Mutating a nanobody against an EthD domain-containing protein

The target is an EthD domain-containing protein from Chloroflexota.

Target sequence: MQKLVFVLQLRDDMGREEALRYWREAHGPIACKLPGLKKYVQDHATAALEGDLQFGGVAELWFDSREALESALASPEWRATLADVPNFAVLERSWGALVDEVAVV

Starting nanobody, numbered sequentially along the chain: QVQLVESGGGLVQAGGSLRLSCTASGRTSDINDMAWFRQAPGKEREFLATVNWDDDTTYYMDSVKGRFTISRDKGKNTVYLQMDSLKPEDTAVYYCTANLIEEPGKKYWGQGTQVTVSS

All structures and binding outcomes here are computational predictions, and none comes from an experiment.

Round 1. If I introduce N99Y in the binder's CDR3, does predicted binding go down? Result: Yes, it drops sharply, and the starting design remains the parent. Asn99 hydrogen-bonds to target Asn87 and the backbone of Ala83 while resting against Pro86. With tyrosine, no reliable complex emerges, perhaps because the ring is too large to reproduce those close polar contacts.

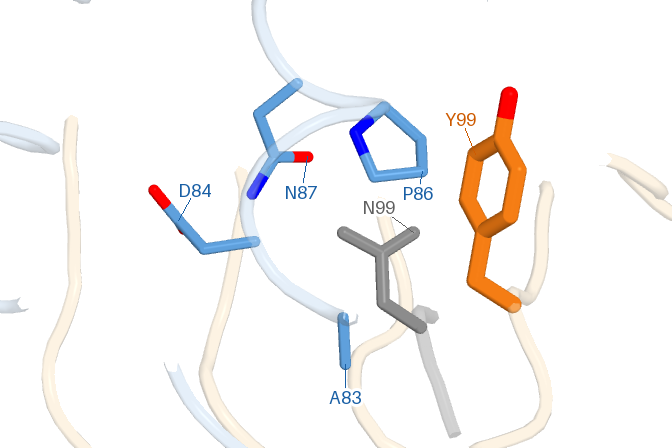
N99Y near target Ala83, Pro86 and Asn87, with the old side chain gray, the new one orange and target residues blue. Throughout, dashed lines are the polar contacts of just the one model drawn; the text goes by what most predictions agree on, which may be fewer bonds.

Round 2. Does Y59E in CDR2 do anything to modelled binding at all? Result: Yes, it weakens it greatly, so the parent stays. Tyr59 lies against target Tyr22, Glu25 and Ala26 and hydrogen-bonds to Glu25. The mutant cannot be placed with confidence, plausibly because glutamate removes the aromatic packing and brings a negative charge toward Glu25.

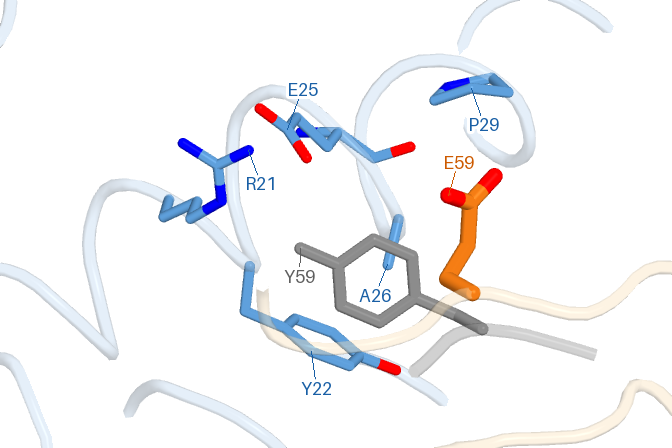
Y59E beside target Tyr22, Glu25 and Ala26.

Round 3. Is the CDR3 variant with N99I and L100Y expected to keep, gain or lose binding? Result: It is likely to lose a great deal, and is dropped. Isoleucine cannot make the side-chain hydrogen bonds of binder Asn99, whereas Leu100 only grazes target Ala83. The variant has no dependable binding mode, and the two effects cannot be separated.

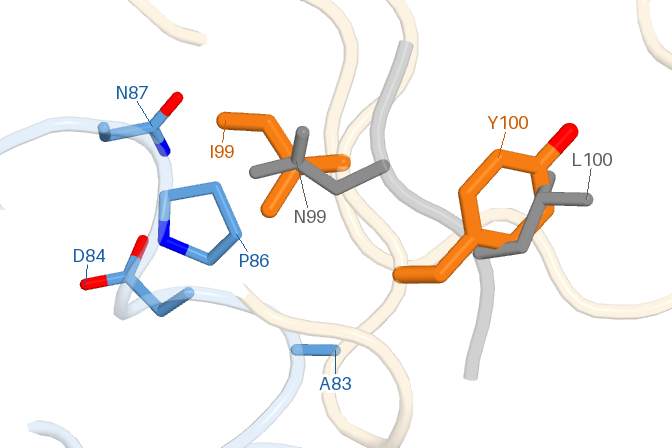
N99I and L100Y laid onto the parent's pose, near target Ala83, Pro86 and Asn87.

Round 4. If I introduce K106Y in CDR3, does computed binding go down? Result: Yes, it falls steeply, and lysine stays. Lys106 only brushes target Pro86, yet the tyrosine variant finds no convincing placement. So slight a contact does not explain the loss.

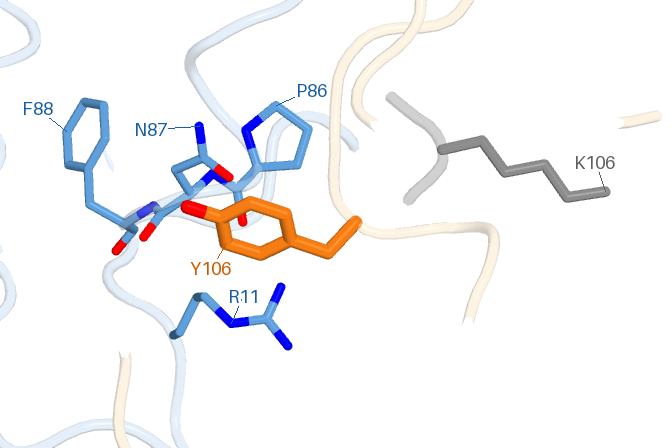
K106Y laid onto the parent's pose, near target Arg11, Pro86 and Asn87.

Round 5. Do I101V and K107D in CDR3 do anything to predicted binding? Result: Yes, they weaken it severely, and neither is kept. Ile101 skims target Arg79 and Ala83, while Lys107 rests on target Pro86 and hydrogen-bonds to Asn87. The mutant's position is uncertain. Aspartate may be too short to replace the lysine, though the valine could also contribute.

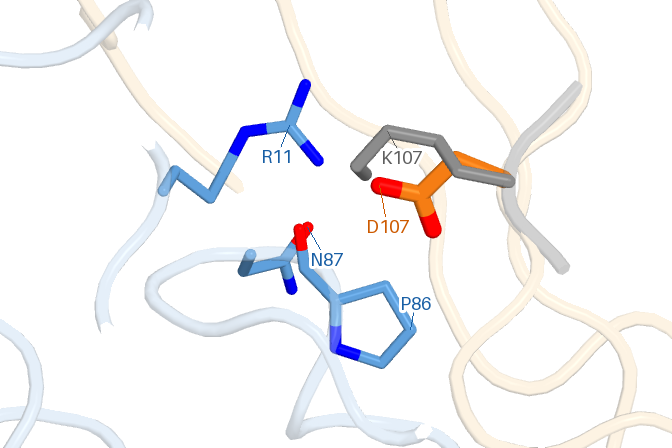
K107D laid onto the parent's pose, with target Arg11, Pro86 and Asn87.

Round 6. Should D33R in CDR1 with K107E in CDR3 keep, gain or lose binding? Result: A loss is predicted, so the parent stands. Binder Asp33 hydrogen-bonds to target Asn87 but sits near the similarly charged Asp84. Arg33 keeps that bond and packs against target Pro86 and Asn87, but approaches the positive Arg11. Glu107 gives up the lysine's contacts for a salt bridge to that same arginine. Elsewhere, hydrogen bonds from binder Tyr59 to target Glu25 and from binder Asn99 to the target Ala83 backbone disappear, which may help outweigh the new bridge.

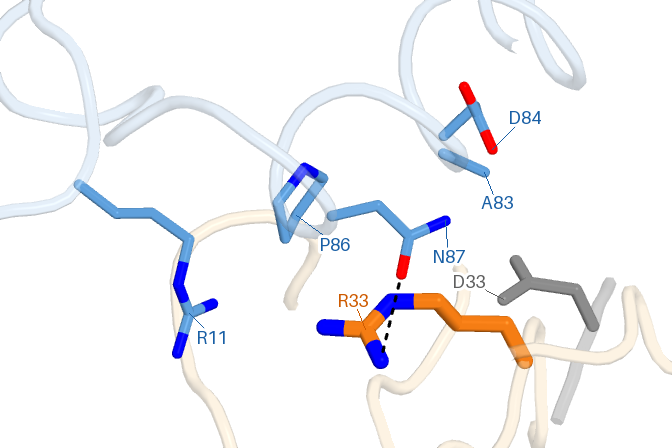
D33R among target Arg11, Asp84, Pro86 and Asn87.

Round 7. If I introduce N99V and K107D in CDR3, does predicted binding go down? Result: No, it holds about steady, and the parent is retained. The nanobody adopts a different pose: both positions leave target Pro86 and Asn87 for Arg79, which Val99 packs against and Asp107 just reaches. The tie therefore does not show that these side chains suit the original arrangement.

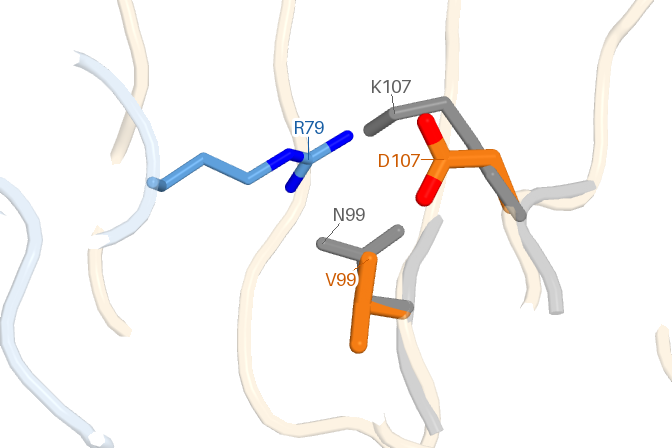
N99V and K107D near target Arg79, with the parent laid onto the new pose.

Round 8. Do N32F in CDR1 and I101L in CDR3 do anything to modelled binding? Result: Yes, they strengthen it, and this variant becomes the parent. Asn32 packs only against target Ala83, whereas Phe32 spreads across Ala80, Ala83 and Asp84. Leu101 stays in light contact with target Arg79 and Ala83 and also brushes Ala80. Small alanines on a helix leave a surface that a ring can cover, a plausible source of the gain, although neither mutation is tested alone here.

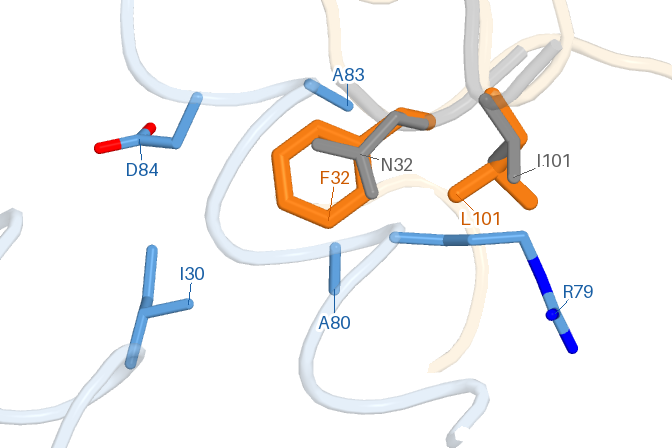
N32F and I101L with target Arg79, Ala80, Ala83 and Asp84.

Round 9. Is Y59E in CDR2 with L100I in CDR3 expected to keep, gain or lose binding? Result: It is likely to lose heavily, and is set aside. No trustworthy complex forms. Leu100 has only a glancing contact with target Ala83, while replacing Tyr59 again removes the ring from target Tyr22, Glu25 and Ala26. Round 2 suggests that this alone could account for the loss.

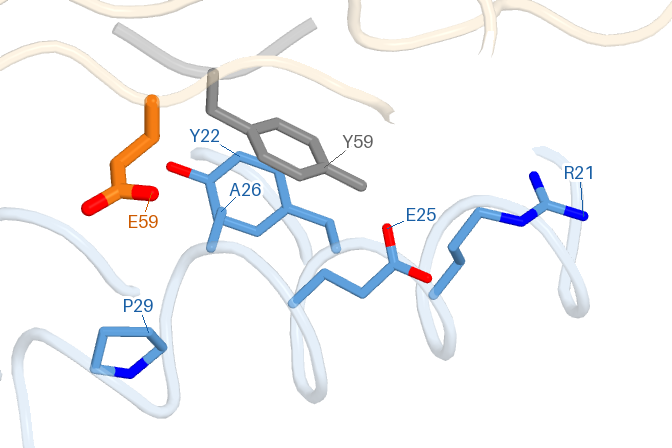
Y59E near target Arg21, Tyr22, Glu25 and Ala26.

Round 10. If I introduce L100I and G105W in CDR3, does computed binding go down? Result: Yes, by a large margin, and both are discarded. Ile100 grazes target Ala83 just as leucine does. Gly105 lightly touches target Pro86 and Leu91, and Trp105, for all its size, only skims Leu91 and Glu92. These contacts do not explain the drop; the loop may need glycine's backbone freedom.

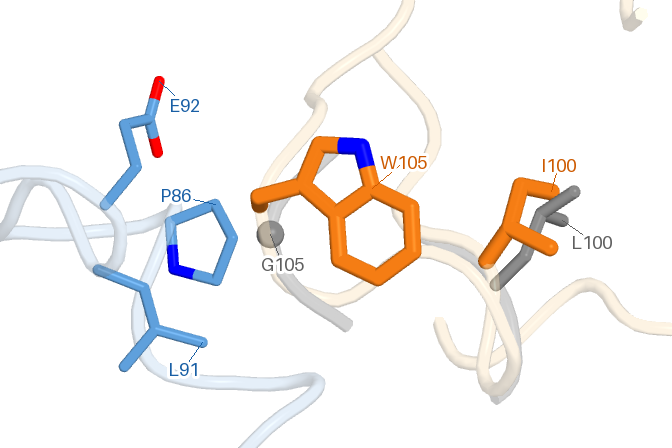
G105W and L100I, with target Pro86, Leu91 and Glu92.

Round 11. Do D55L in CDR2 and G105D in CDR3 change predicted binding at all? Result: Yes, they weaken it greatly, leaving the parent unchanged. Binder position 55 is marginally in contact with target Lys33 before and after, and Asp105 actually gains packing against target Leu91. The contacts give no clear cause, though losing a flexible glycine or an acid near Lys33 could matter.

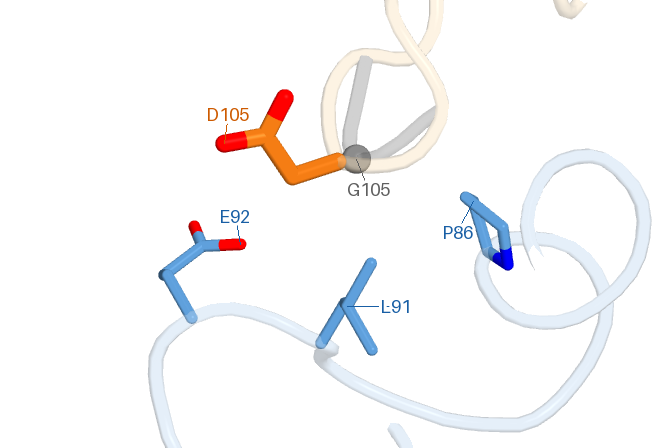
G105D beside target Pro86, Leu91 and Glu92.

Round 12. Would F32Q in CDR1 be expected to keep, gain or lose binding? Result: A large loss is predicted, so phenylalanine stays. Without the ring over target Ala80, Ala83 and Asp84, the nanobody has no well-defined placement. This single mutation supports the importance of binder Phe32, presumably because a polar amide covers the alanines poorly.

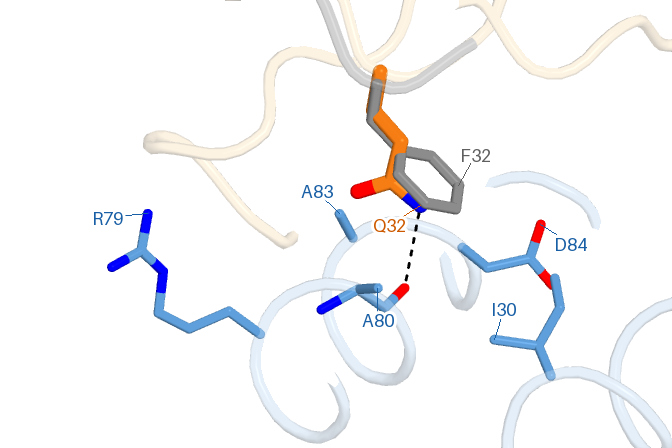
F32Q facing target Ile30, Ala80, Ala83 and Asp84.

Round 13. If I introduce D55G in CDR2 and K107T in CDR3, does modelled binding go down? Result: Yes, it drops sharply, and neither carries forward. In the parent, Asp55 scarcely reaches target Lys33, whereas Lys107 engages target Pro86 and Asn87. The variant yields no reliable complex, and either mutation could be responsible.

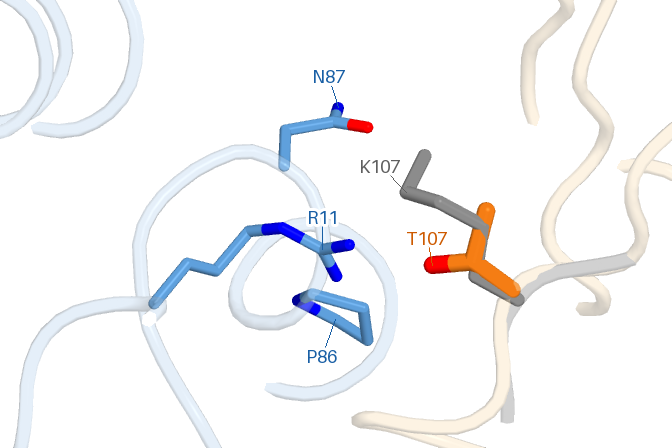
K107T laid onto the parent's pose, near target Arg11, Pro86 and Asn87.

Round 14. Does K107T alone do anything to predicted binding? Result: Yes, it weakens it severely and is rejected. The binding mode is again unresolved, so this mutation is damaging even without D55G. Short, branched threonine probably cannot both lie along target Pro86 and reach Asn87 as lysine does.

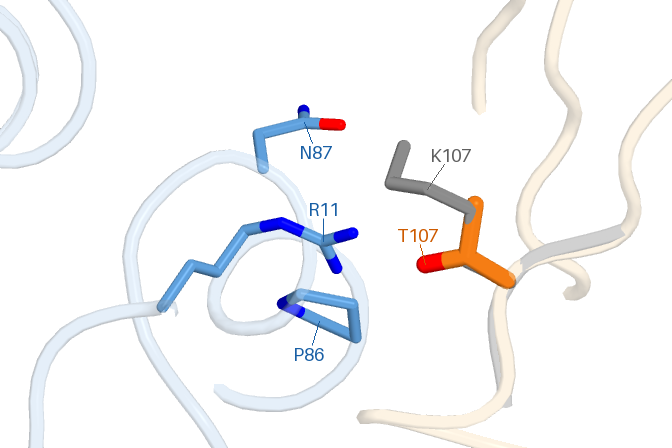
K107T overlaid on the parent's pose, beside target Arg11, Pro86 and Asn87.

Round 15. Is N52I in CDR2 with K107Q in CDR3 expected to keep, gain or lose binding? Result: It is likely to gain, and becomes the parent. Asn52 has no steady target contact, while Ile52 just reaches target Ile30. Gln107 preserves the contacts with target Pro86 and Asn87 and adds a hydrogen bond to Arg11, whose charge may favor a neutral amide over lysine. Binder Phe32 now also meets target Ile30, and binder Asn99 trades its hydrogen bond to target Ala83 for packing. The credit belongs to the pair.

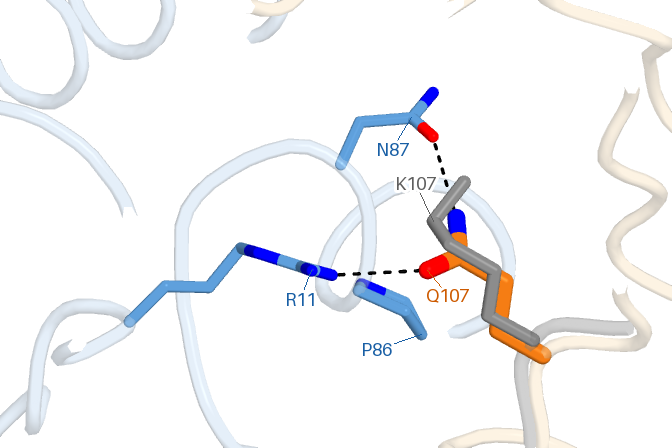
K107Q with target Arg11, Pro86 and Asn87.

Round 16. If I introduce D33E in CDR1 and D55N in CDR2, does computed binding go down? Result: Yes, it falls steeply, and the parent stays. The variant cannot be positioned reliably. Glu33 keeps the negative charge that lies near target Asp84, and its extra length may disturb the hydrogen bond to Asn87. Asn55 removes a charge at the edge of target Lys33, which could also contribute.

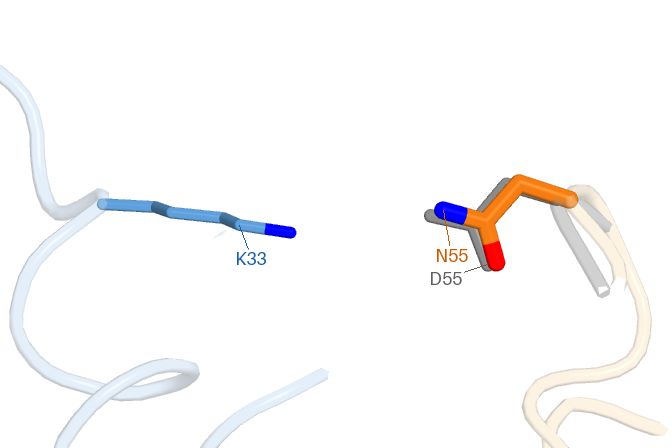
D55N laid onto the parent's pose, near target Lys33.

Round 17. Does L101Y in CDR3 do anything to predicted binding at all? Result: Not really, it is about neutral, and leucine is retained. Both side chains lie against target Arg79 and Ala80, so the larger ring finds no new partner. Binder Phe32 loses its packing against target Ile30, with no evident net cost.

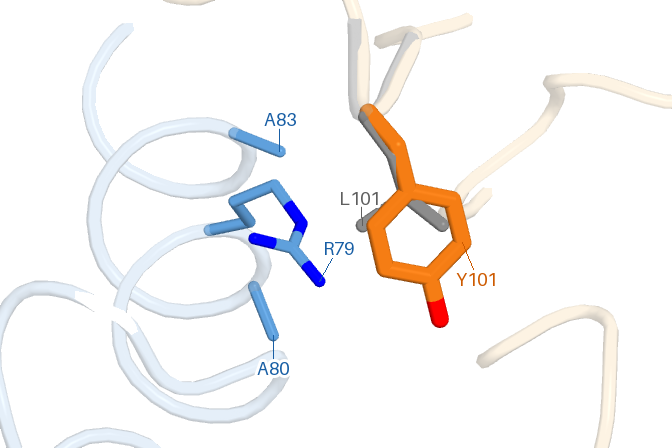
L101Y beside target Arg79, Ala80 and Ala83.

Round 18. Should D33N in CDR1 keep, gain or lose binding? Result: A gain is predicted, and the mutation is kept. Asp33 hydrogen-bonds to target Asn87 but sits near the negative Asp84; Asn33 hydrogen-bonds to Asp84 instead. An amide of nearly the same size seems to turn repulsion into attraction. Binder Thr50 and Ile52 also settle against target Tyr22 and Ile30 respectively, and binder Asn99 regains its bond to the target Ala83 backbone.

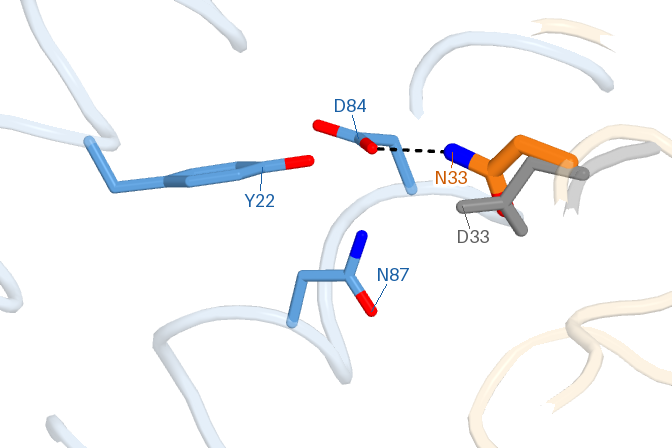
D33N with target Tyr22, Asp84 and Asn87.

The best design overall carries N32F, D33N, N52I, I101L and K107Q. It is predicted to bind far better than the starting nanobody, through a confidently modelled interface.

Final sequence: QVQLVESGGGLVQAGGSLRLSCTASGRTSDIFNMAWFRQAPGKEREFLATVIWDDDTTYYMDSVKGRFTISRDKGKNTVYLQMDSLKPEDTAVYYCTANLLEEPGKQYWGQGTQVTVSS

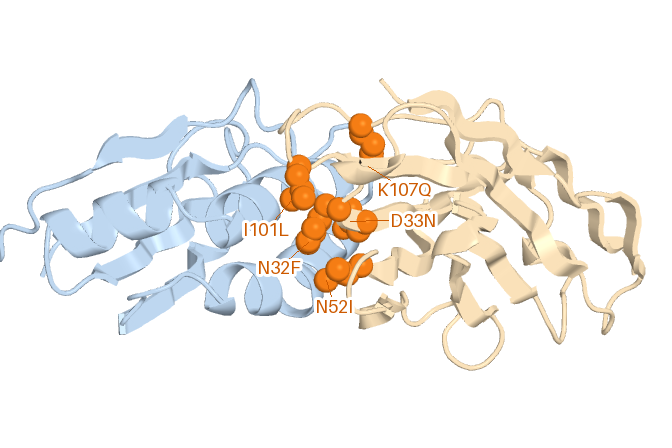
The whole final complex, with the target pale blue, the binder pale orange and side chains that differ from the start as orange spheres.

What does this target want from a binder? The predictions favor nonpolar cover over target Ile30, Ala80 and Ala83, supplied by an aromatic ring at binder position 32, with Ile52 and Leu101 alongside. Around target Asp84, Pro86, Asn87 and Arg11, they favor neutral amides: asparagine at binder positions 33 and 99 and the longer glutamine at 107. They also favor keeping binder Tyr59 against target Tyr22, Glu25 and Ala26.

The modelled interface extends to positions never mutated here. Framework Phe47 lies against target Met14 and Tyr22, and binder Arg45 and Glu102 form salt bridges with target Asp13 and Arg79 respectively.

The predictions argue against an acid at binder position 33 or 59, glutamine at 32, tyrosine at 99 or 106, and threonine at 107. Binder Leu100, Gly105 and Asp55, which pairs with target Lys33 in the final model, also seem best left alone, although that evidence comes only from paired mutations.